Q: A glutamate on one of the target's helices lies where two binder loops meet. The target is a bacterial rhodanese domain-containing protein, and the binder is a nanobody.

Target: MATPVMAHDSAKAKEFFEAKMAFTTGPVELERMMKNKEVNVVDVRAAEDYAEGHIPGAVSLPKDQWAGLKGLRKDKVNVLYCYSQVCHLAATAAVQFAGQGYPIMELEGGWRWWKDDGFDVEK

Starting nanobody: QVQLQESGGGLVQAGGSLRLSCKASGITSGIATMTWYRQAPGKERELVALIYYNILINTVDSVKGRFTISRDNVQNTVYLEMNNLKPEDTAVYYCNAGKFRSPDEYWGQGTQVTVSS

Predicted starting complex, target first:
Amino acid sequence: MATPVMAHDSAKAKEFFEAKMAFTTGPVELERMMKNKEVNVVDVRAAEDYAEGHIPGAVSLPKDQWAGLKGLRKDKVNVLYCYSQVCHLAATAAVQFAGQGYPIMELEGGWRWWKDDGFDVEK
Amino acid sequence: QVQLQESGGGLVQAGGSLRLSCKASGITSGIATMTWYRQAPGKERELVALIYYNILINTVDSVKGRFTISRDNVQNTVYLEMNNLKPEDTAVYYCNAGKFRSPDEYWGQGTQVTVSS
């Protein structure tokens, strides 16, 4: 039986949730940051889904193009999003891009919550 | 309701240093983003440096290596350490605060920085 060390390590849990708060954002906060030109929004969904609708001004960077880092910026915070809150694609991209020295945040709720909550969309 | 007050501006010779401060007061809980902007006469306001909590920091290329943003969350104060100042840095410097997961933001009145050649 594996030890429950992870369940008892509240200091690591605190660090994780502090980091989660610092490296994620929500739609209303993102909209404000977009208005103030503070961020570069990056859509990591399939290119076909991007073409059907995306967050205004978002750069399309599907998984097959991650190695090229196209559209990422080092002079702005890059806010990544994928399909939904449970889509791991944006977090996976964030690990790779942050490892290359890019400033990264993830949009909670992904495309689904952005669209369903009635925020502006672009085609 | 958040009020922001910038301080630390002034006249300095090229190559000199200044430290700007921006103190937040009022209902300061939930401030996530603190940002320095500047506006030179006849130009648009531009982003200089941003700090999200104490972790995510971004500075624009024109000041990278010369300006450093930092934040004291206990005092609700953000700082901009400006070194090796150039006449091109002459501007009114504004502080902005944005609340966590919120559209709410607040601006200070600005502090003048003048760099003589």

How do they fit together?

A: That glutamate is E29, contacted by the nanobody's Y52 in CDR2 and R101 in CDR3. CDR2 also covers the target's M21, A22, F23, V77 and M105, while CDR3 runs past its V28 and R32. Numbering is sequential along each chain, not an antibody scheme. All structures and binding outcomes here are model predictions, with nothing measured.

Q: The starting design is the current lead. What do L50Y and I55L do in CDR2?

A: The variant scores below the current lead. L50 rests against the target's E38, and I55 against its A22 and F23. One edit adds a ring and the other moves a branch, but the variant cannot be placed reliably, so its new contacts are unknown.

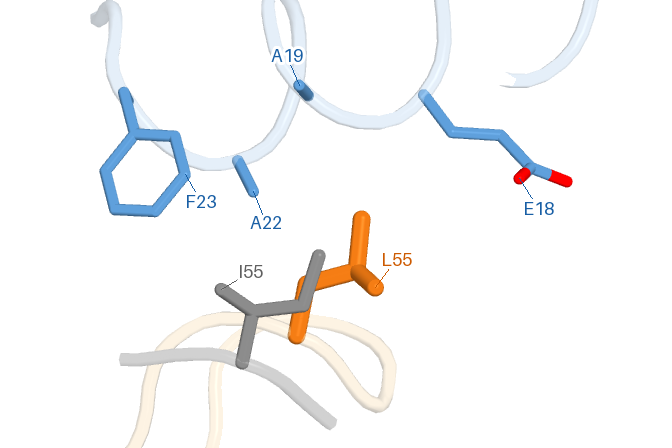
I55L near the target's E18, A19, A22 and F23, with the old side chain gray, the new one orange and target residues blue. Only one of the repeated predictions is pictured each time, with dashes for its possible hydrogen bonds; the text goes by what most predictions agree on, which may be fewer bonds.

Q: What about N58D in CDR2, with R101Y and S102R in CDR3?

A: They score far below it. N58 hydrogen-bonds to the backbone of the target's D75, R101 forms salt bridges with its E29 and E108, and S102's backbone bonds to its R32. The new pose is uncertain, though all three edits plausibly make the charges less complementary.

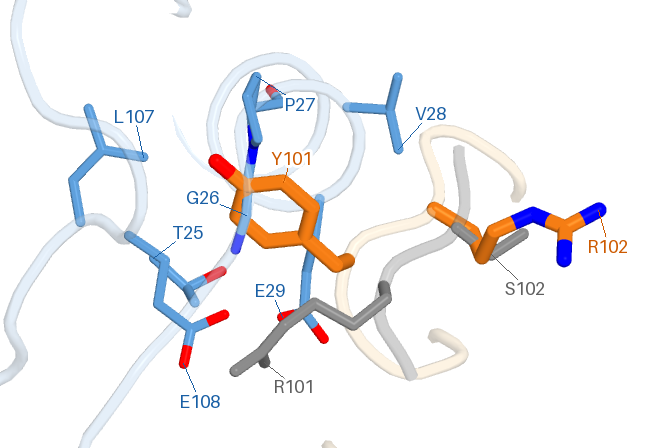
R101Y and S102R, overlaid on the earlier pose, near the target's V28, E29 and E108.

Q: And L50N, Y52L and I55V, all in CDR2?

A: This round also scores far below the current lead, with no dependable pose. Y52 lies against the target's A22 and M105 and hydrogen-bonds to its E29, a bond leucine's side chain cannot make. The other edits trim nonpolar surface beside the target's E38 and F23, so the cause may be shared.

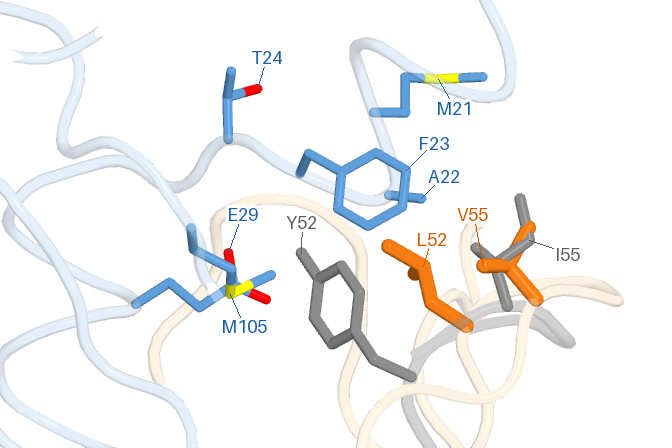
Y52L and I55V near the target's A22, F23, E29 and M105.

Q: How do L50I, I55F and S102R fare?

A: Far below the current lead is where they score. Phenylalanine may be too bulky for I55's place on the target's A22 and F23, and arginine may repel its R32. With the binder's position unresolved and L50 reshaped too, these remain guesses.

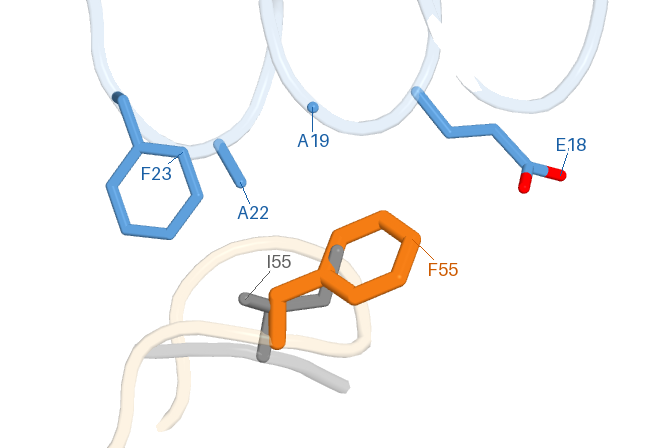
I55F near the target's E18, A19, A22 and F23.

Q: The next round combines L56P in CDR2 with P103Q and E105F in CDR3. What happens?

A: It scores far below the current lead. L56 touches the target's V77, P103 and M105. The binder's own P103 sits against the target's V28, and E105 lies along its R32 and bonds to its N36. No clear complex emerges; adding one proline and removing another could reshape both loops.

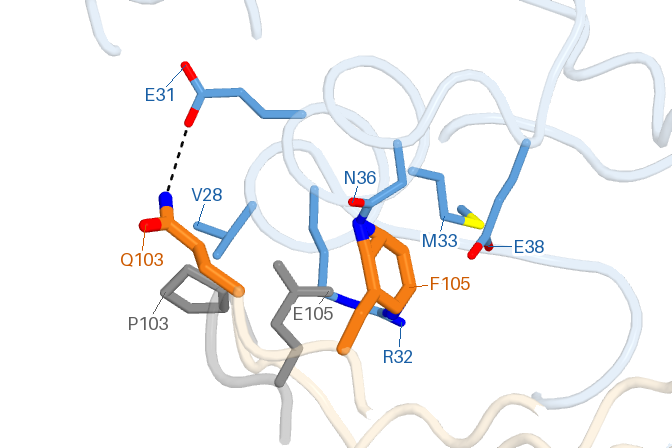
E105F and P103Q near the target's V28, R32 and N36.

Q: What of Y53L in CDR2 and G98L in CDR3?

A: The pair scores far below the current lead. Y53's ring covers the target's M21 and A22, while G98 only grazes its R32. Leucine offers less flat surface than tyrosine and needs more room than glycine, but no trustworthy pose shows which matters.

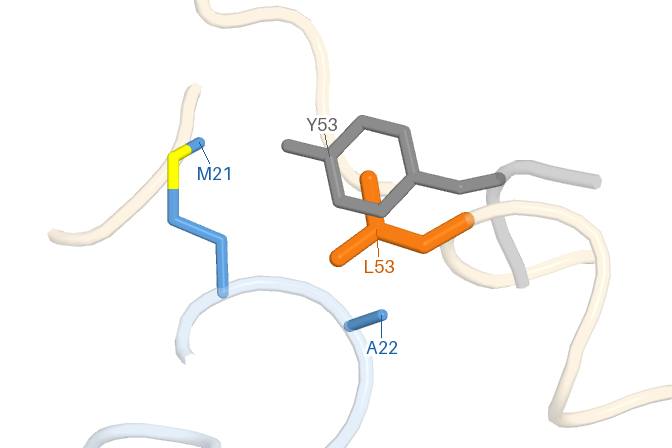
Y53L near the target's M21 and A22.

Q: Suppose CDR3 takes K99W, S102W and E105H?

A: Then the design scores far below the current lead and has no settled placement. K99 and S102 bond to the target's R32 through their backbones, so larger side chains add nothing to those bonds and could distort the loop. Histidine also removes E105's negative charge beside that arginine.

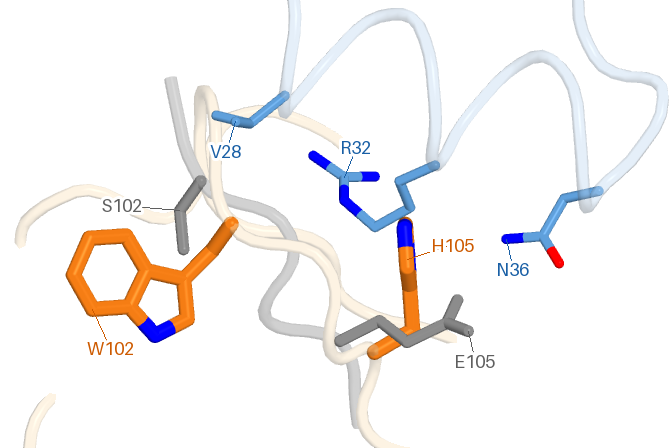
E105H and S102W, overlaid on the earlier pose, near the target's V28, R32 and N36.

Q: What about an edit in each loop, T33R, I55S and R101Y?

A: That combination scores far below the current lead. T33, in CDR1, lies at the edge of contact with the target's E29, R32 and E38. Serine gives up I55's nonpolar bulk, and tyrosine cannot make R101's salt bridges. Whatever replaces these contacts is unknown, because the pose is unreliable.

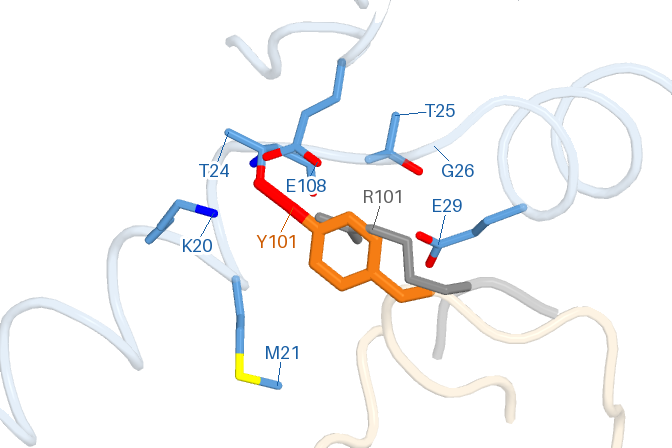
R101Y near the target's T24, T25, E29 and E108.

Q: How about Y52R and L56K in CDR2?

A: These score far above the current lead and are carried forward. Like the tyrosine, R52 lies against the target's A22 and M105, but it forms a salt bridge with E29 and hydrogen-bonds to the target backbone at M21, A22 and T24. K56 keeps none of leucine's contacts consistently.

Elsewhere, I57 meets the target's V77 and D104's backbone bonds to its R32, while R101 loses its E29 salt bridge and its bond to T24's backbone. Arginine's fit to an acid and several backbone oxygens probably explains the gain, though the two edits are not separated.

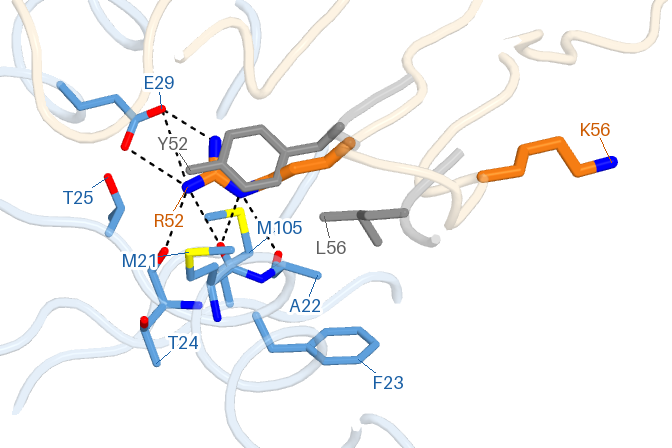
Y52R and L56K, with the target's M21, A22, T24, E29 and M105.

Q: On that new lead, what do F100W, R101T and S102Y do in CDR3?

A: They score far below it. F100 touches the target's M21, R101 still pairs with its E108, and S102's backbone bonds to its R32. Two larger rings flanking a branched threonine may strain the loop, but the model offers no firm pose to confirm that.

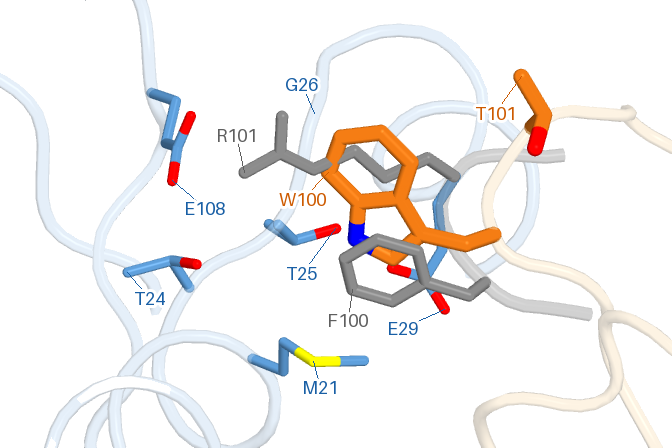
F100W and R101T near the target's M21, T25, E29 and E108.

Q: And I57V and N58F in CDR2, with R101S in CDR3?

A: This set scores above the current lead and takes its place. N58 only skims the target by this stage, whereas F58 spreads across its D75, K76, V77 and P103. Position 57 shifts from the target's V77 to its F23 and M105. S101 gives up the E108 salt bridge and the backbone bond to E29, merely brushing V28.

Meanwhile T33 gains a hydrogen bond to the target's E29, I55 reaches its E18, and F100 moves from its M21 to T25. The binder's E44 loses a salt bridge with the target's K37, and D104 loses its bond to R32. Broader nonpolar contact from CDR2 may outweigh the losses, but no edit can be credited alone.

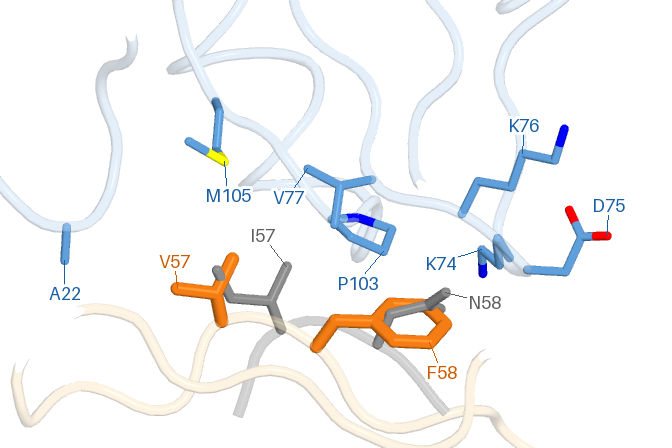
N58F and I57V near the target's K76, V77, P103 and M105.

Q: What comes of R52Y and F58L?

A: The result scores far below the current lead, and its pose is in doubt. Restoring tyrosine removes the charge paired with the target's E29 and the group bonding to its backbone. Leucine also has less surface than F58 to lay over the target's K76, V77 and P103.

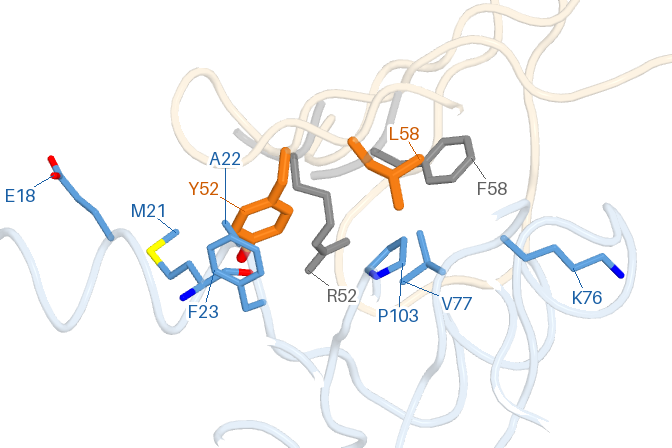
R52Y and F58L, overlaid on the earlier pose, near the target's M21, A22, V77 and P103.

Q: Where do Y53E and I55F land?

A: They score far below the current lead. Y53 covers the target's M21, and I55 fits against its E18, A22 and F23. A charge may suit that methionine poorly, and a ring may crowd the helix, though the new arrangement cannot be determined.

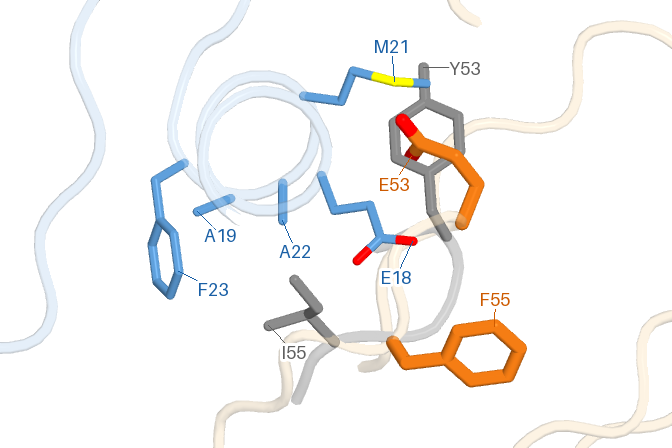
I55F and Y53E, overlaid on the earlier pose, near the target's E18, M21, A22 and F23.

Q: What about R52T, Y53D and S102D?

A: Again the variant scores far below the current lead, with no credible placement. Threonine is too short to reproduce R52's bonds and has no charge for the target's E29. Aspartates replace the ring on the target's M21 and a serine making only faint contact, adding negative charge near an acidic site.

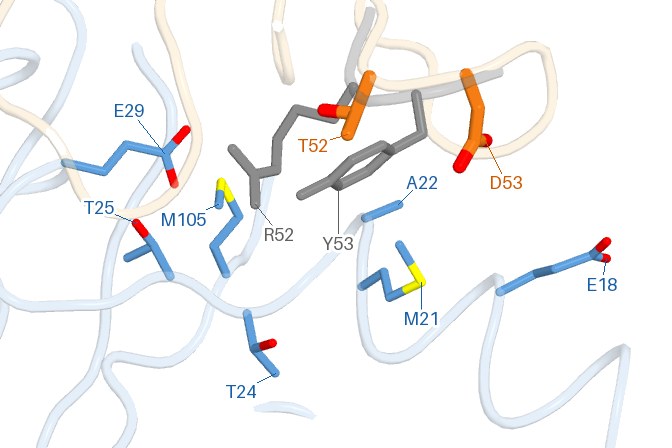
R52T and Y53D, overlaid on the earlier pose, near the target's M21, T24 and E29.

Q: And Y53G with F100Y and S101Y?

A: This one scores below the current lead. G53 loses the contact with the target's M21. Y100 rests against its E29, where F100 lies on T25 and G26, and Y101 only grazes its V28 and E29. The added tyrosines seem not to make up for the contacts lost.

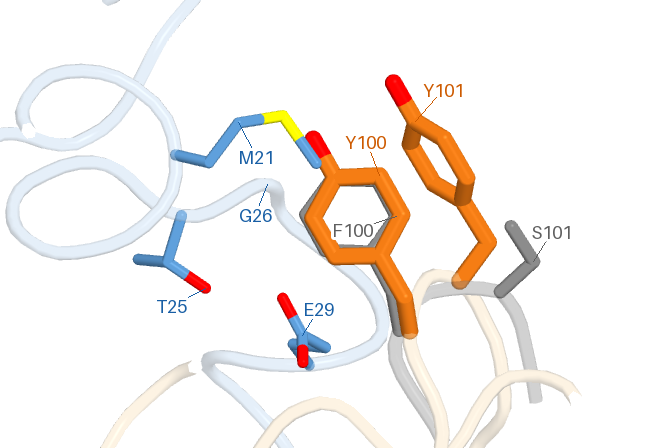
F100Y and S101Y near the target's M21, T25, G26 and E29.

Q: What happens with A32P in CDR1 and L50E in CDR2?

A: Together they score far below the current lead. A32's slight contact with the target's E29 disappears. L50 lightly touches the target's M33 and E38, and E50 puts a negative charge close to the latter. That repulsion is a plausible cause, despite a new salt bridge from the binder's E105 to the target's R32, but the proline may contribute.

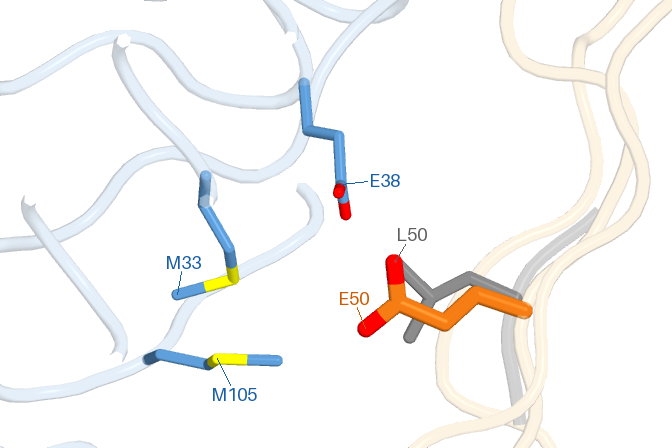
L50E near the target's M33, E38 and M105.

Q: How do R52A, Y53F and K56R compare?

A: They score far below the current lead, without a convincing pose. Y53F keeps the ring that meets the target's M21, and K56R keeps the charge at a position hardly reaching its F23. Alanine removes all of R52's side-chain bonds, making it the likeliest cause.

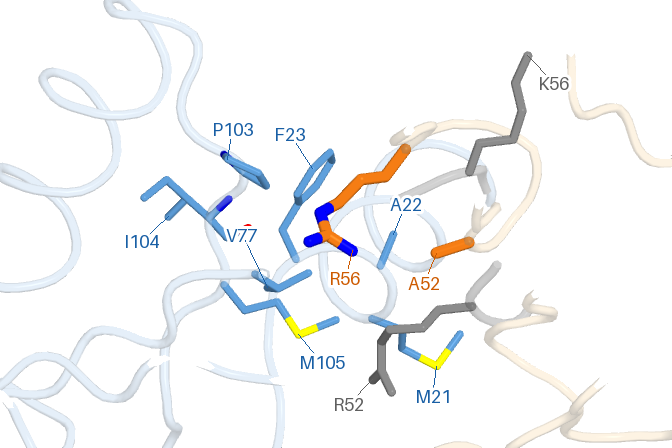
R52A and K56R, with the target's M21, A22, F23, V77 and M105.

Q: Which design is best overall?

A: The one carrying Y52R, L56K, I57V, N58F and R101S. It scores far above the start, and its predicted interface is moderately confident.

Final nanobody: QVQLQESGGGLVQAGGSLRLSCKASGITSGIATMTWYRQAPGKERELVALIRYNIKVFTVDSVKGRFTISRDNVQNTVYLEMNNLKPEDTAVYYCNAGKFSSPDEYWGQGTQVTVSS

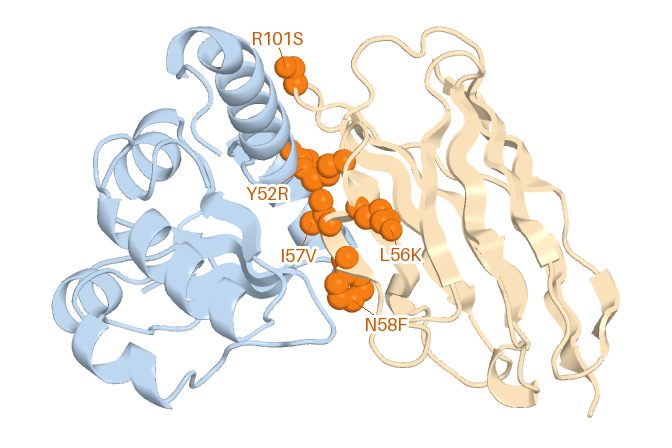
The final complex, with the target pale blue, the binder pale orange and side chains that differ from the start as orange spheres.

Q: What does this target want from a binder?

A: The predictions favor arginine at binder position 52, pairing with the target's E29 and bonding to its backbone at M21, A22 and T24. Around it they favor nonpolar cover: a ring at 53 on the target's M21, isoleucine at 55 on A22 and F23, valine at 57 on F23 and M105, and phenylalanine at 58 across K76, V77 and P103.

The binder's T33 and framework Y37 add hydrogen bonds to the target's E29 and E38. In CDR3, F100 and P103 cover the target's T25 and V28, while K99's backbone and E105 engage its R32 and N36. Position 101 can be small once R52 is present.

The predictions disfavor replacing R52, placing an acid beside the target's E38, removing the ring at 53 and loading CDR3 with larger aromatics. Since every round combines edits, these preferences for single positions remain inferences.